Notes on a Minibinder for an NAD(P)-Dependent Oxidoreductase

The target was an NAD(P)-dependent oxidoreductase from Paenibacillus, one of a broad class of enzymes that use a nicotinamide cofactor to move electrons. The chain shown may be a single domain of it.

Target sequence: MSTLSPDTSRKLTALHAEHDSILVEAPIFGVPQAAVACQLSIPMAGPQKAKERMRPILEAMGGLNIFDFGEKVSAANQVKLVGNFMIASAVYTIREALTMVEKNGGDPKAVIDMLTQTLFNAPIYKRYGQIVVDKEDHLFTHNNIPLKDVGIFKKRHNKWTRPFLCQVYYTIF

The binder was a 65-residue minibinder, and its starting sequence served as the first reference.

Starting binder sequence: DDEDERVARLFVRRIAKLLRKRLPEVEVEIVDGRRAIIRGPDGEEEHVIHLGPDEQEIEDYVRRR

Computed backbone of the complex, before any changes:
């Protein structure tokens, strides 16, 4: 449920067109706390005019990095799918690595702290490295984290009384 | 499921709070705890943010309009 398939994205785009509405795909990378800190990363795809109108709203929602992936349907959802795959892979890799450290009598916290300060100095490794050390990674083993997209509908016929429909998907990591 | 719903509702509330603070010229309404309707100052445009990946709910919303 967290990420739209390309087939679903095409279906929703066609449905919106039938109702004089415009869909903008704007899946969200980040958690609610990142929104407050203006640290969301948002790939965006849709008709150019609709994207221009959505940008101030996405920025106000906490979108620090809004990246335009053009007008092709599913282009932004594809980025989300790839990003989610890379995050899930990182979590499983961390689990296996730190299990190996434990089995050999090492200190998993010391190892992950060193690695995330150096070679793996990125938010994903820092966040999930600590979660695995704390043995809380079971909270993510079946994580179909909700995908938030933002779409805008604008009704052209009579003409300014109908809303833009936005769809927002987000993922919790 | 209940955790996903809880997180979605938290996200909607925080987004609405941020929008009201940072875009005071718009009106923000939360509907059913899952949607934020954003209305411009002239009332001629609405932006609906769906915070939930349920294709059927989005489809139902579009068809009702």
């Amino acid at each position: 449920m967290s990420t739209l398939s390309p087939d679903t994205s095409r279906k929703l785009t066609a449905l919106h067109a039938e109702h004089d509405s415009i869909l903008v795909e704007a899946p969200i990378f980040g958690v609610p706390q990142a929104a407050v800190a203006c640290q969301l990363s948002i790939p965006m795809a849709g008709p150019q005019k609709a994207k221009e109108r959505m940008r101030p709203i996405l920025e106000a929602m906490g979108g620090l990095n809004i990246f335009d992936f053009g007008e092709k349907v599913s282009a932004a959802n594809q980025v989300k799918l790839v990003g989610n795959f890379m995050i899930a892979s990182a979590v499983y890799t961390i689990r296996e690595a730190l299990t190996m450290v434990e089995k050999n009598g090492g200190d998993p916290k010391a190892v992950i702290d060193m690695l995330t300060q150096t070679l793996f100095n990125a938010p994903i490794y820092k966040r999930y490295g600590q979660i695995v050390v704390d043995k809380e990674d079971h909270l993510f083993t079946h994580n179909n984290i909700p995908l938030k997209d933002v779409g805008i509908f604008k009704k052209r016929h009579n003409k300014w009384t109908r809303p833009f429909l936005c769809q927002v998907y987000y993922t919790i990591f | 499921d209940d955790e996903d719903e809880r997180v979605a509702r938290l996200f909607v509330r925080r987004i609405a709070k941020l929008l009201r603070k940072r875009l005071p010229e718009v009106e923000v309404e939360i509907v059913d705890g899952r949607r934020a309707i954003i209305r411009g100052p002239d009332g001629e445009e609405e932006h609906v943010i769906h915070l939930g990946p349920d294709e059927q709910e989005i489809e139902d919303y579009v068809r009702r309009r």

The site posed a mixed problem. Target helices offered greasy surface (L12, L15, P32, V36, I57, M61) interrupted by charged or polar residues such as K11, H16 and R53. Beside them ran a strand, V168 to I172, with backbone groups open to pairing. A binder had to cover the grease, answer the charges and pair with the strand at once. The starting design used helix 1 against P32, V36 and M61, strand 3 near V168, and helix 2 against K11, L15 and H19. All structures and binding effects here were computed, not measured, and may be mistaken. Each candidate was built on the reference of the moment.

Trial 1. The first candidate carried D to E at position 4, near the start of helix 1, where the binder's aspartate only grazed the target's N144. Now, when it came to this substitution, binding to the target was predicted to get worse, and the reference stayed. The glutamate could not be placed reliably. Both residues are acidic, and the contacts do not explain why one extra carbon should matter.

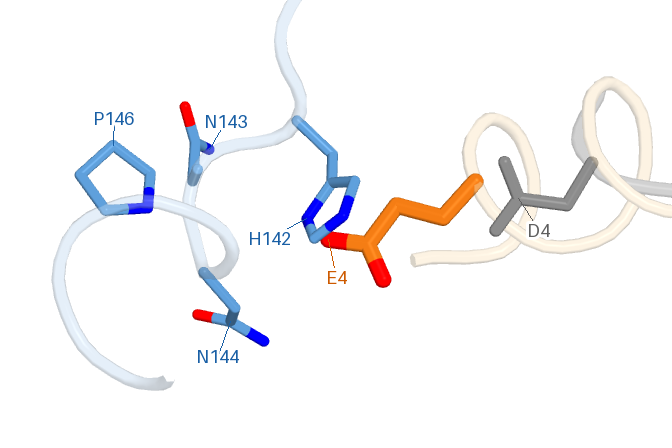
Close-up of D to E at position 4, with the old side chain in gray, the new one in orange and target residues H142, N143, N144 and P146 in blue. The close-ups each come from a single predicted structure, whose polar contacts are dashed; the text goes by what most predictions agree on, which may be fewer bonds.

Trial 2. Two helix 1 substitutions came together: A to M at position 8, which had no lasting target contact, and L to Y at position 19, where leucine lay against A60 and M61. Under the double variant, interaction with the target was predicted to be disfavoured, so the reference stayed. Neither new side chain settled into a dependable position. Tyrosine's bulk and polar hydroxyl may have suited that greasy spot poorly, but the pair was not separated.

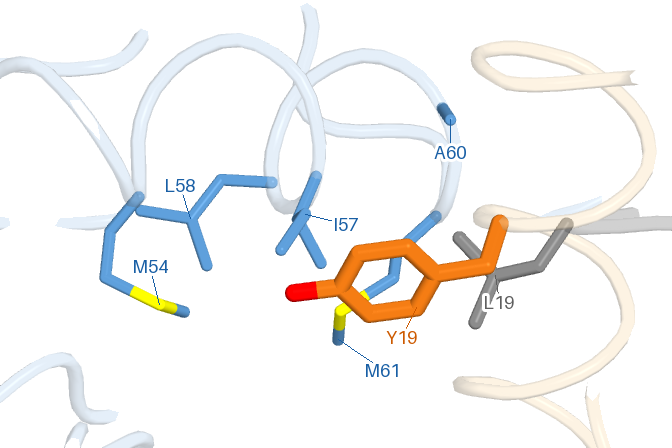
Close-up of L to Y at position 19, laid onto the earlier design's pose, with target residues M54, I57, L58, A60 and M61.

Trial 3. This candidate had F to I at position 11 of helix 1, where phenylalanine covered the target's V31 and P32. F to I at position 11: no real change in predicted binding, and the reference was kept. The pose shifted. Isoleucine met P32 and F164, and the binder's L19 reached I57, while L10 left P32. One greasy side chain had replaced another, which probably kept the balance.

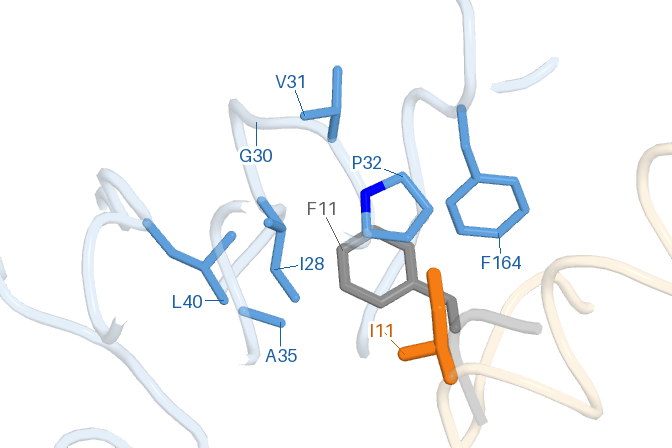
Close-up of F to I at position 11, with target residues I28, G30, V31, P32, A35, L40 and F164.

Trial 4. Next came H to G at position 47 in strand 3, where histidine leaned on the target's I57. Against the target, the glycine variant was predicted to perform better than the reference, and it became the new reference. Glycine only skimmed T171, I172 and F173. The pose moved: the binder's F11 gained I28 and C166, and L19 gained I57, though E45 lost its salt bridge with R53 and I49 left V168. Removing the ring may have made room for this closer greasy contact.

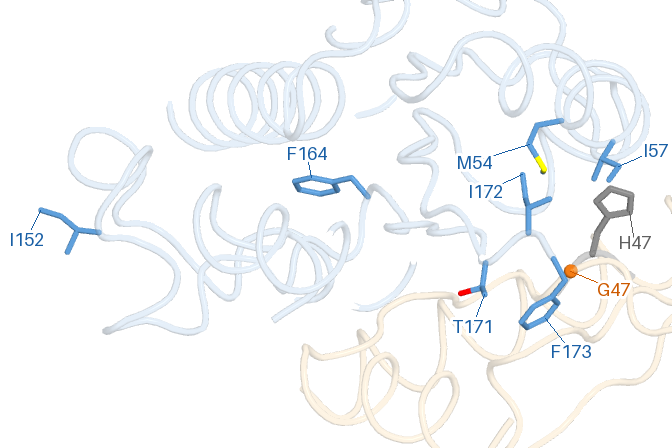
Close-up of H to G at position 47, with target residues M54, I57, I152, F164, T171, I172 and F173.

Trial 5. Two substitutions were combined: A to V at position 36 in strand 2, away from steady target contact, and E to A at position 59 in helix 2, where glutamate bridged to K11 and lay along L15. If we introduced both, what we would see was steady binding, by prediction; the reference stayed. Alanine just grazed L12 and L15, and the binder's E55 also lost its salt bridge with K11. R14 gained contact with V36, which may have offset part of the loss.

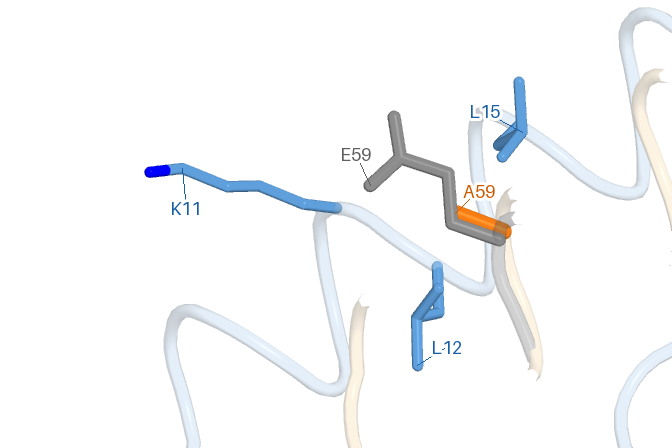
Close-up of E to A at position 59, with target residues K11, L12 and L15.

Trial 6. The candidate carried V to E at position 7 of helix 1, a valine with no steady target contact. Now, when it came to this substitution, predicted binding stayed about where it was, and the reference was retained. Glutamate made no steady contact either. Nearby, L10 lost P32 and F11 lost V31 and C166, while R14 gained V36. An exposed position would be expected to accept a charge.

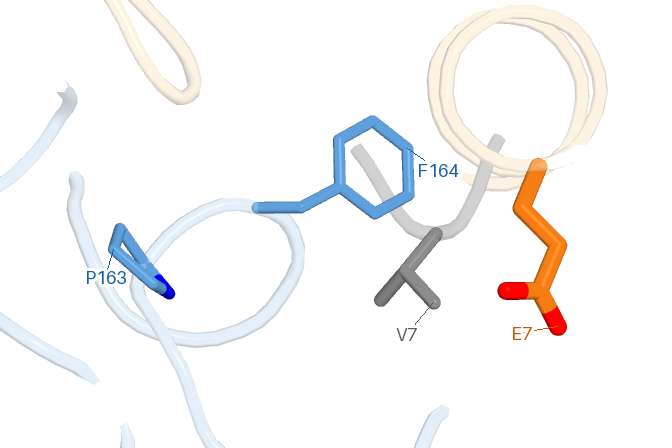
Close-up of V to E at position 7, with target residues P163 and F164.

Trial 7. Position 59 returned with E to V, replacing the glutamate that bridged to K11 and touched L15. Under the valine variant, interaction with the target was predicted to be disfavoured; the reference stayed. The binder took a different pose, with valine only brushing V24 and M54. Loss of charge alone is a weak explanation, since alanine had held level in its pair, and the contacts do not settle the matter.

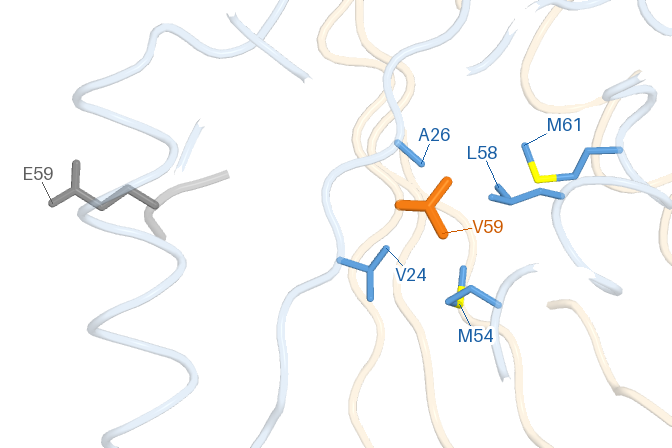
Close-up of E to V at position 59, the old binder laid onto the new pose, with target residues V24, A26, M54, L58 and M61.

Trial 8. Here R became E at position 14 of helix 1, where arginine made light contact with the target's P32, Q33 and V36. R to E at position 14: a better binder, by prediction, and the new reference. Glutamate still touched P32 and V36 only lightly, and the binder's L10 lost P32. Arginine had no acidic partner to give up here, but the contacts do not explain the gain.

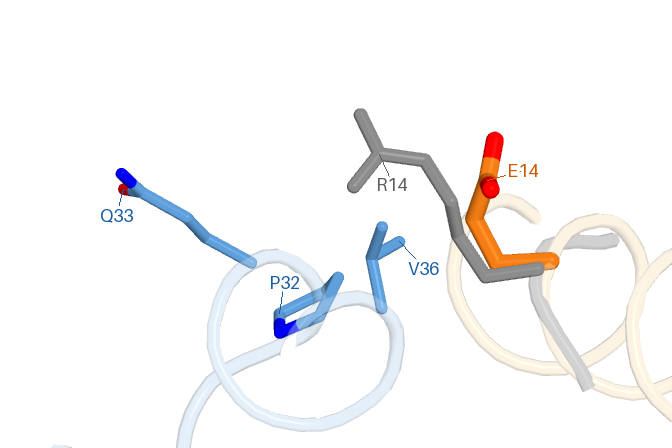
Close-up of R to E at position 14, with target residues P32, Q33 and V36.

Trial 9. Two substitutions arrived together: V to F at position 48 in strand 3, where valine paired by backbone with T171 and touched F173, and V to S at position 62 in helix 2, where valine covered L15, H16 and H19. Against the target, the double variant was predicted to perform far worse than the reference, which stayed. The backbone pairing at 48 slid to I152 and F153. Serine hydrogen-bonded to H16 but lost L15 and H19. Lost greasy cover and displaced pairing may both have contributed; the pair cannot be divided.

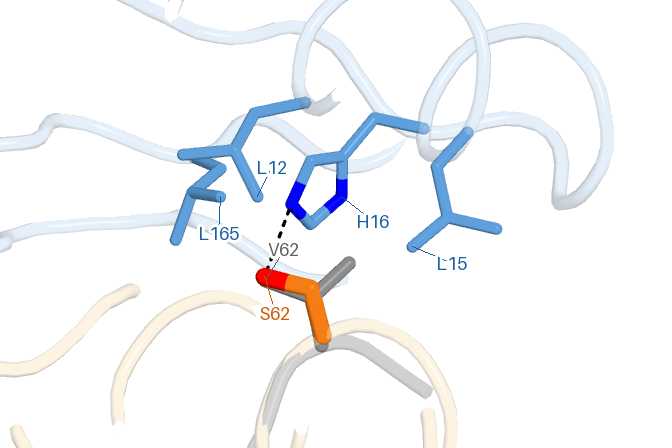
Close-up of V to S at position 62, the old binder laid onto the new pose, with target residues L12, L15, H16 and L165.

Trial 10. This candidate had E to F at position 59, where the glutamate now lay along L15. If we introduced phenylalanine, what we would see was looser binding, by prediction; the reference stayed. The pose changed, and the ring sat among M54, I57, L58 and M61. A large greasy ring may have been drawn to that other greasy patch, at the expense of the original arrangement.

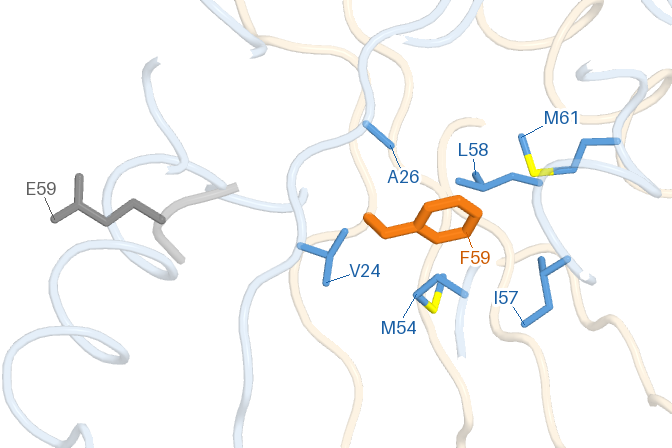
Close-up of E to F at position 59, the old binder laid onto the new pose, with target residues V24, A26, M54, I57, L58 and M61.

Trial 11. G went back to H at position 47, where glycine merely skimmed T171, I172 and F173. Now, when it came to this substitution, binding to the target was predicted to get worse, so glycine stayed in the reference. Histidine met M54 and I57, and E45 regained its salt bridge with R53, but E45 left F173 and I58 left Y169. The result agreed with the earlier exchange, and the ring's size is again the likely obstacle.

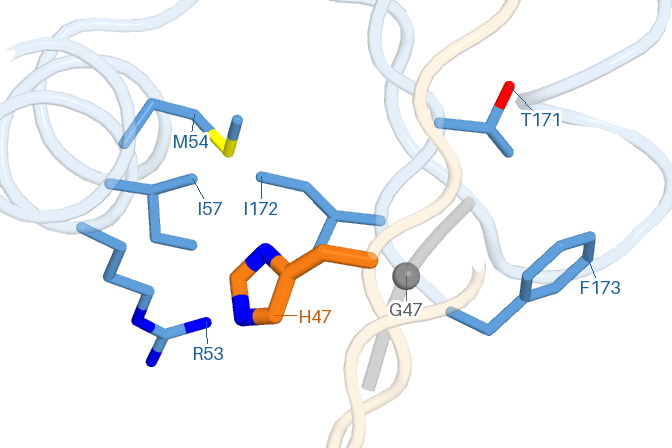
Close-up of G to H at position 47, with target residues R53, M54, I57, T171, I172 and F173.

Trial 12. The substitution was I to D at position 49 in strand 3, where isoleucine lay against the target's Y170. Under the aspartate variant, interaction with the target was predicted to be strongly disfavoured, and the reference stayed. Aspartate had no dependable placement. A negative charge in a spot that had held a greasy side chain is probably costly.

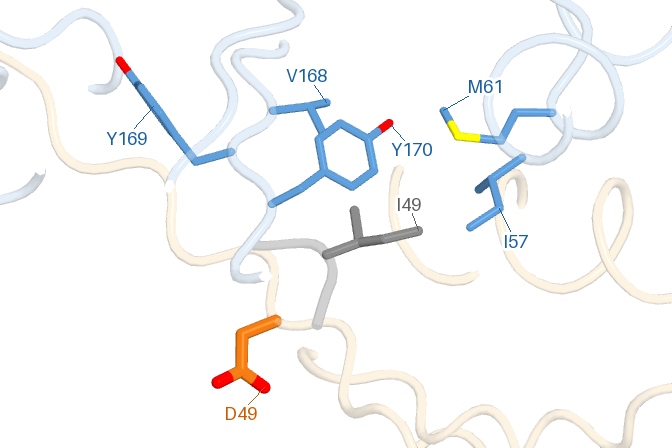
Close-up of I to D at position 49, laid onto the earlier design's pose, with target residues I57, M61, V168, Y169 and Y170.

Trial 13. E became Q at position 46 in strand 3, whose backbone hydrogen-bonded to R53 and paired with the backbone of F173. E to Q at position 46: no clear change in predicted binding, and the reference was kept. The pairing with F173 remained, while the bond to R53 was gone. Since the lasting contact came from backbone, the side chain's charge probably mattered little.

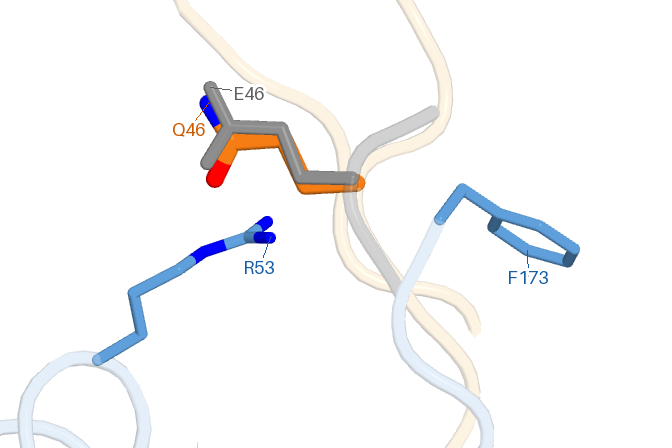
Close-up of E to Q at position 46, with target residues R53 and F173.

Trial 14. The candidate had R to Y at position 63, late in helix 2, where arginine lay along the target's L15. Against the target, the tyrosine variant was predicted to perform far worse than the reference, which stayed. Tyrosine found no steady contact, and the pose shifted. E46 lost its pairing with F173, H50 its hydrogen bond to T171, and P53 its contact with Y169. The bulky, uncharged ring may not have fitted where arginine had lain.

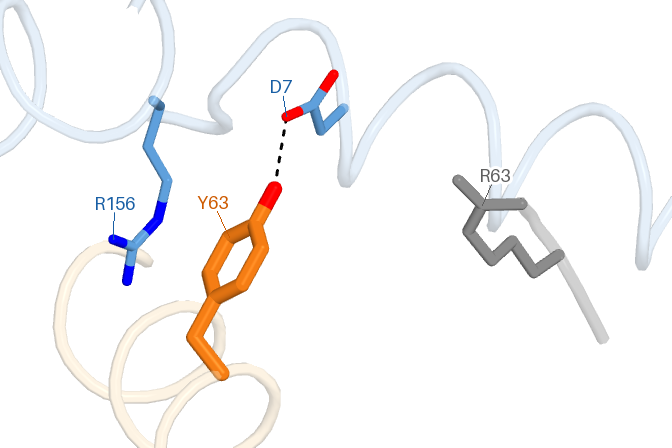
Close-up of R to Y at position 63, the old binder laid onto the new pose, with target residues D7 and R156.

Trial 15. E was shortened to D at position 55 in helix 2, where glutamate touched T8 and L12. If we introduced aspartate, what we would see was steady binding, by prediction; the reference stayed. Aspartate kept T8 but lost L12, as a shorter side chain might. The acidic charge was preserved.

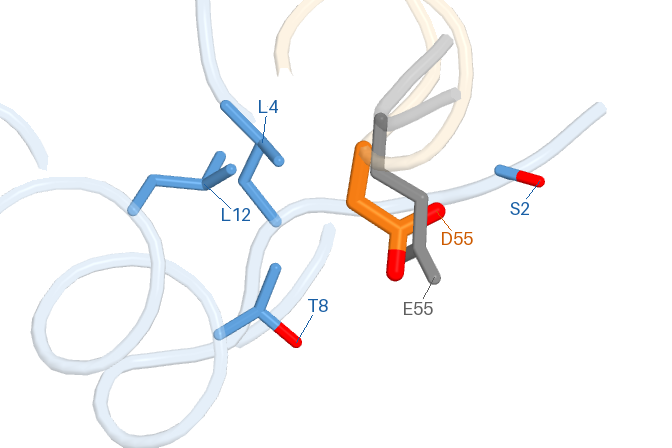
Close-up of E to D at position 55, with target residues S2, L4, T8 and L12.

Trial 16. Position 11 was revisited with F to M, where phenylalanine now spanned I28, V31, P32, F164 and C166. Now, when it came to this substitution, predicted binding stayed about where it was, and phenylalanine was kept. Methionine touched only V31 and P32. As with isoleucine, a greasy side chain probably met the main need, even with fewer contacts.

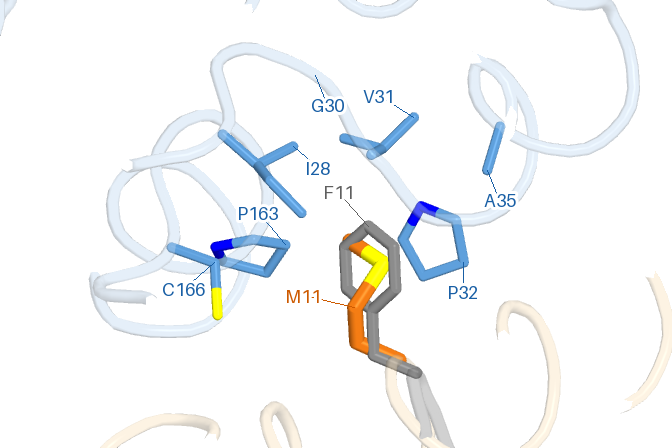
Close-up of F to M at position 11, with target residues I28, G30, V31, P32, A35, P163 and C166.

Trial 17. E to Y at position 59 replaced the glutamate beside L15. Under the tyrosine variant, interaction with the target was predicted to be disfavoured; the reference stayed. Tyrosine held no steady contact and the pose shifted, with E46 gaining a salt bridge to R53 while E45 left F173. Like phenylalanine, this ring was probably too large for the original arrangement.

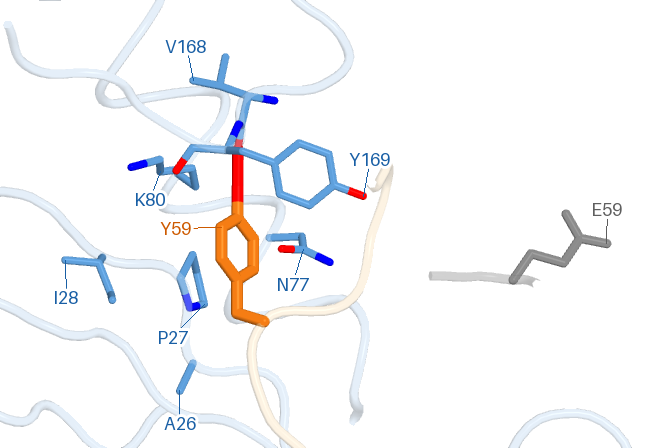
Close-up of E to Y at position 59, the old binder laid onto the new pose, with target residues A26, P27, I28, N77, K80, V168 and Y169.

Trial 18. Two substitutions were joined: E to L at position 14 in helix 1, where glutamate lightly touched P32 and V36, and L to I at position 51 in strand 3, where leucine met V168. E to L at position 14 with L to I at position 51: a better binder, by prediction, and both entered the new reference. Leucine 14 lay against P32 and W160, while isoleucine 51 kept V168. L10 gained K159 and R22 bonded to the backbone of A35, though F11 lost V31 and P32. Greasy leucine suits P32 and W160, but the pair was never separated.

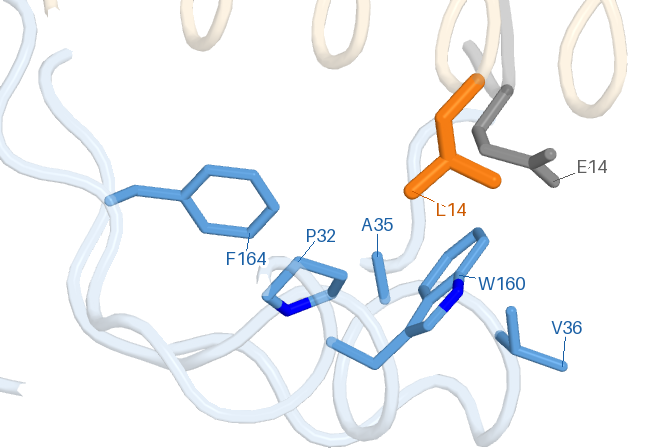
Close-up of E to L at position 14, with target residues P32, A35, V36, W160 and F164.

Trial 19. The candidate combined V to R at position 48 in strand 3, which paired by backbone with T171, and E to K at position 55 in helix 2, where glutamate touched T8 and L12 and bridged to K11. Against the target, the double variant was predicted to perform worse than the reference, which stayed. Arginine 48 kept the backbone pairing. Lysine 55 kept T8 but sat near the like-charged K11, a probable source of repulsion, although the two changes were not tested apart.

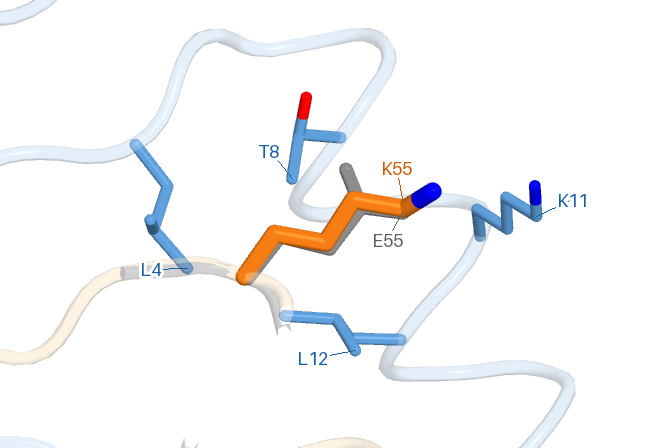
Close-up of E to K at position 55, with target residues L4, T8, K11 and L12.

The overall best was therefore the reference set in trial 18, with G47, L14 and I51 replacing the starting residues. It was predicted to bind far better than the starting design.

Final binder sequence: DDEDERVARLFVRLIAKLLRKRLPEVEVEIVDGRRAIIRGPDGEEEGVIHIGPDEQEIEDYVRRR

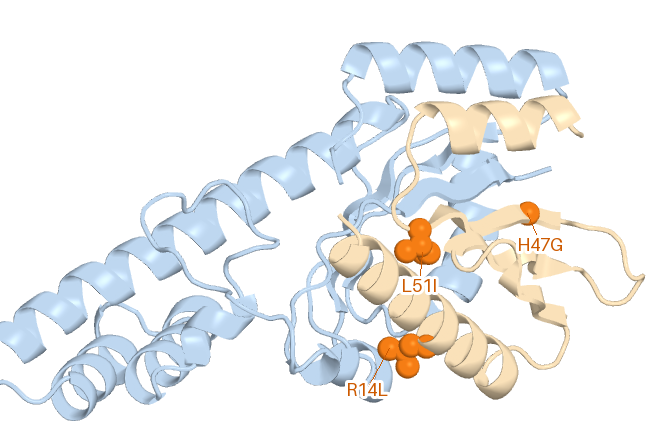
The whole final complex, with the target in pale blue, the binder in pale orange and the side chains that differ from the start as orange spheres.

What this target wants, as far as the predictions go, is a greasy helix 1, a well-paired strand 3 and a helix 2 that keeps its charges. On helix 1, L10, F11, L14, I15, L18 and L19 carry the contact. Position 11 accepted isoleucine or methionine, so greasiness seems to matter more there than exact shape. Leucine is favoured at 14, with the doubt that it arrived alongside I51. On strand 3, position 49 should stay greasy and uncharged, and position 47 should stay small, since glycine beat histidine in both directions. Backbone pairing with Y169, T171 and F173 deserves protection, and changes that disturbed it often fared badly. On helix 2, an acid at 55 suits K11; aspartate served about as well as glutamate, while lysine did poorly in a pair. Glutamate is the safe choice at 59: valine, phenylalanine and tyrosine all lost ground, though alanine held level in a pair. Arginine at 63 is preferred to tyrosine, and valine at 62 looks worth keeping, though serine was tried there only alongside a change at 48. The predictions advise against charge in the greasy strand contact, bulk at 47 and large rings at 59 or 63.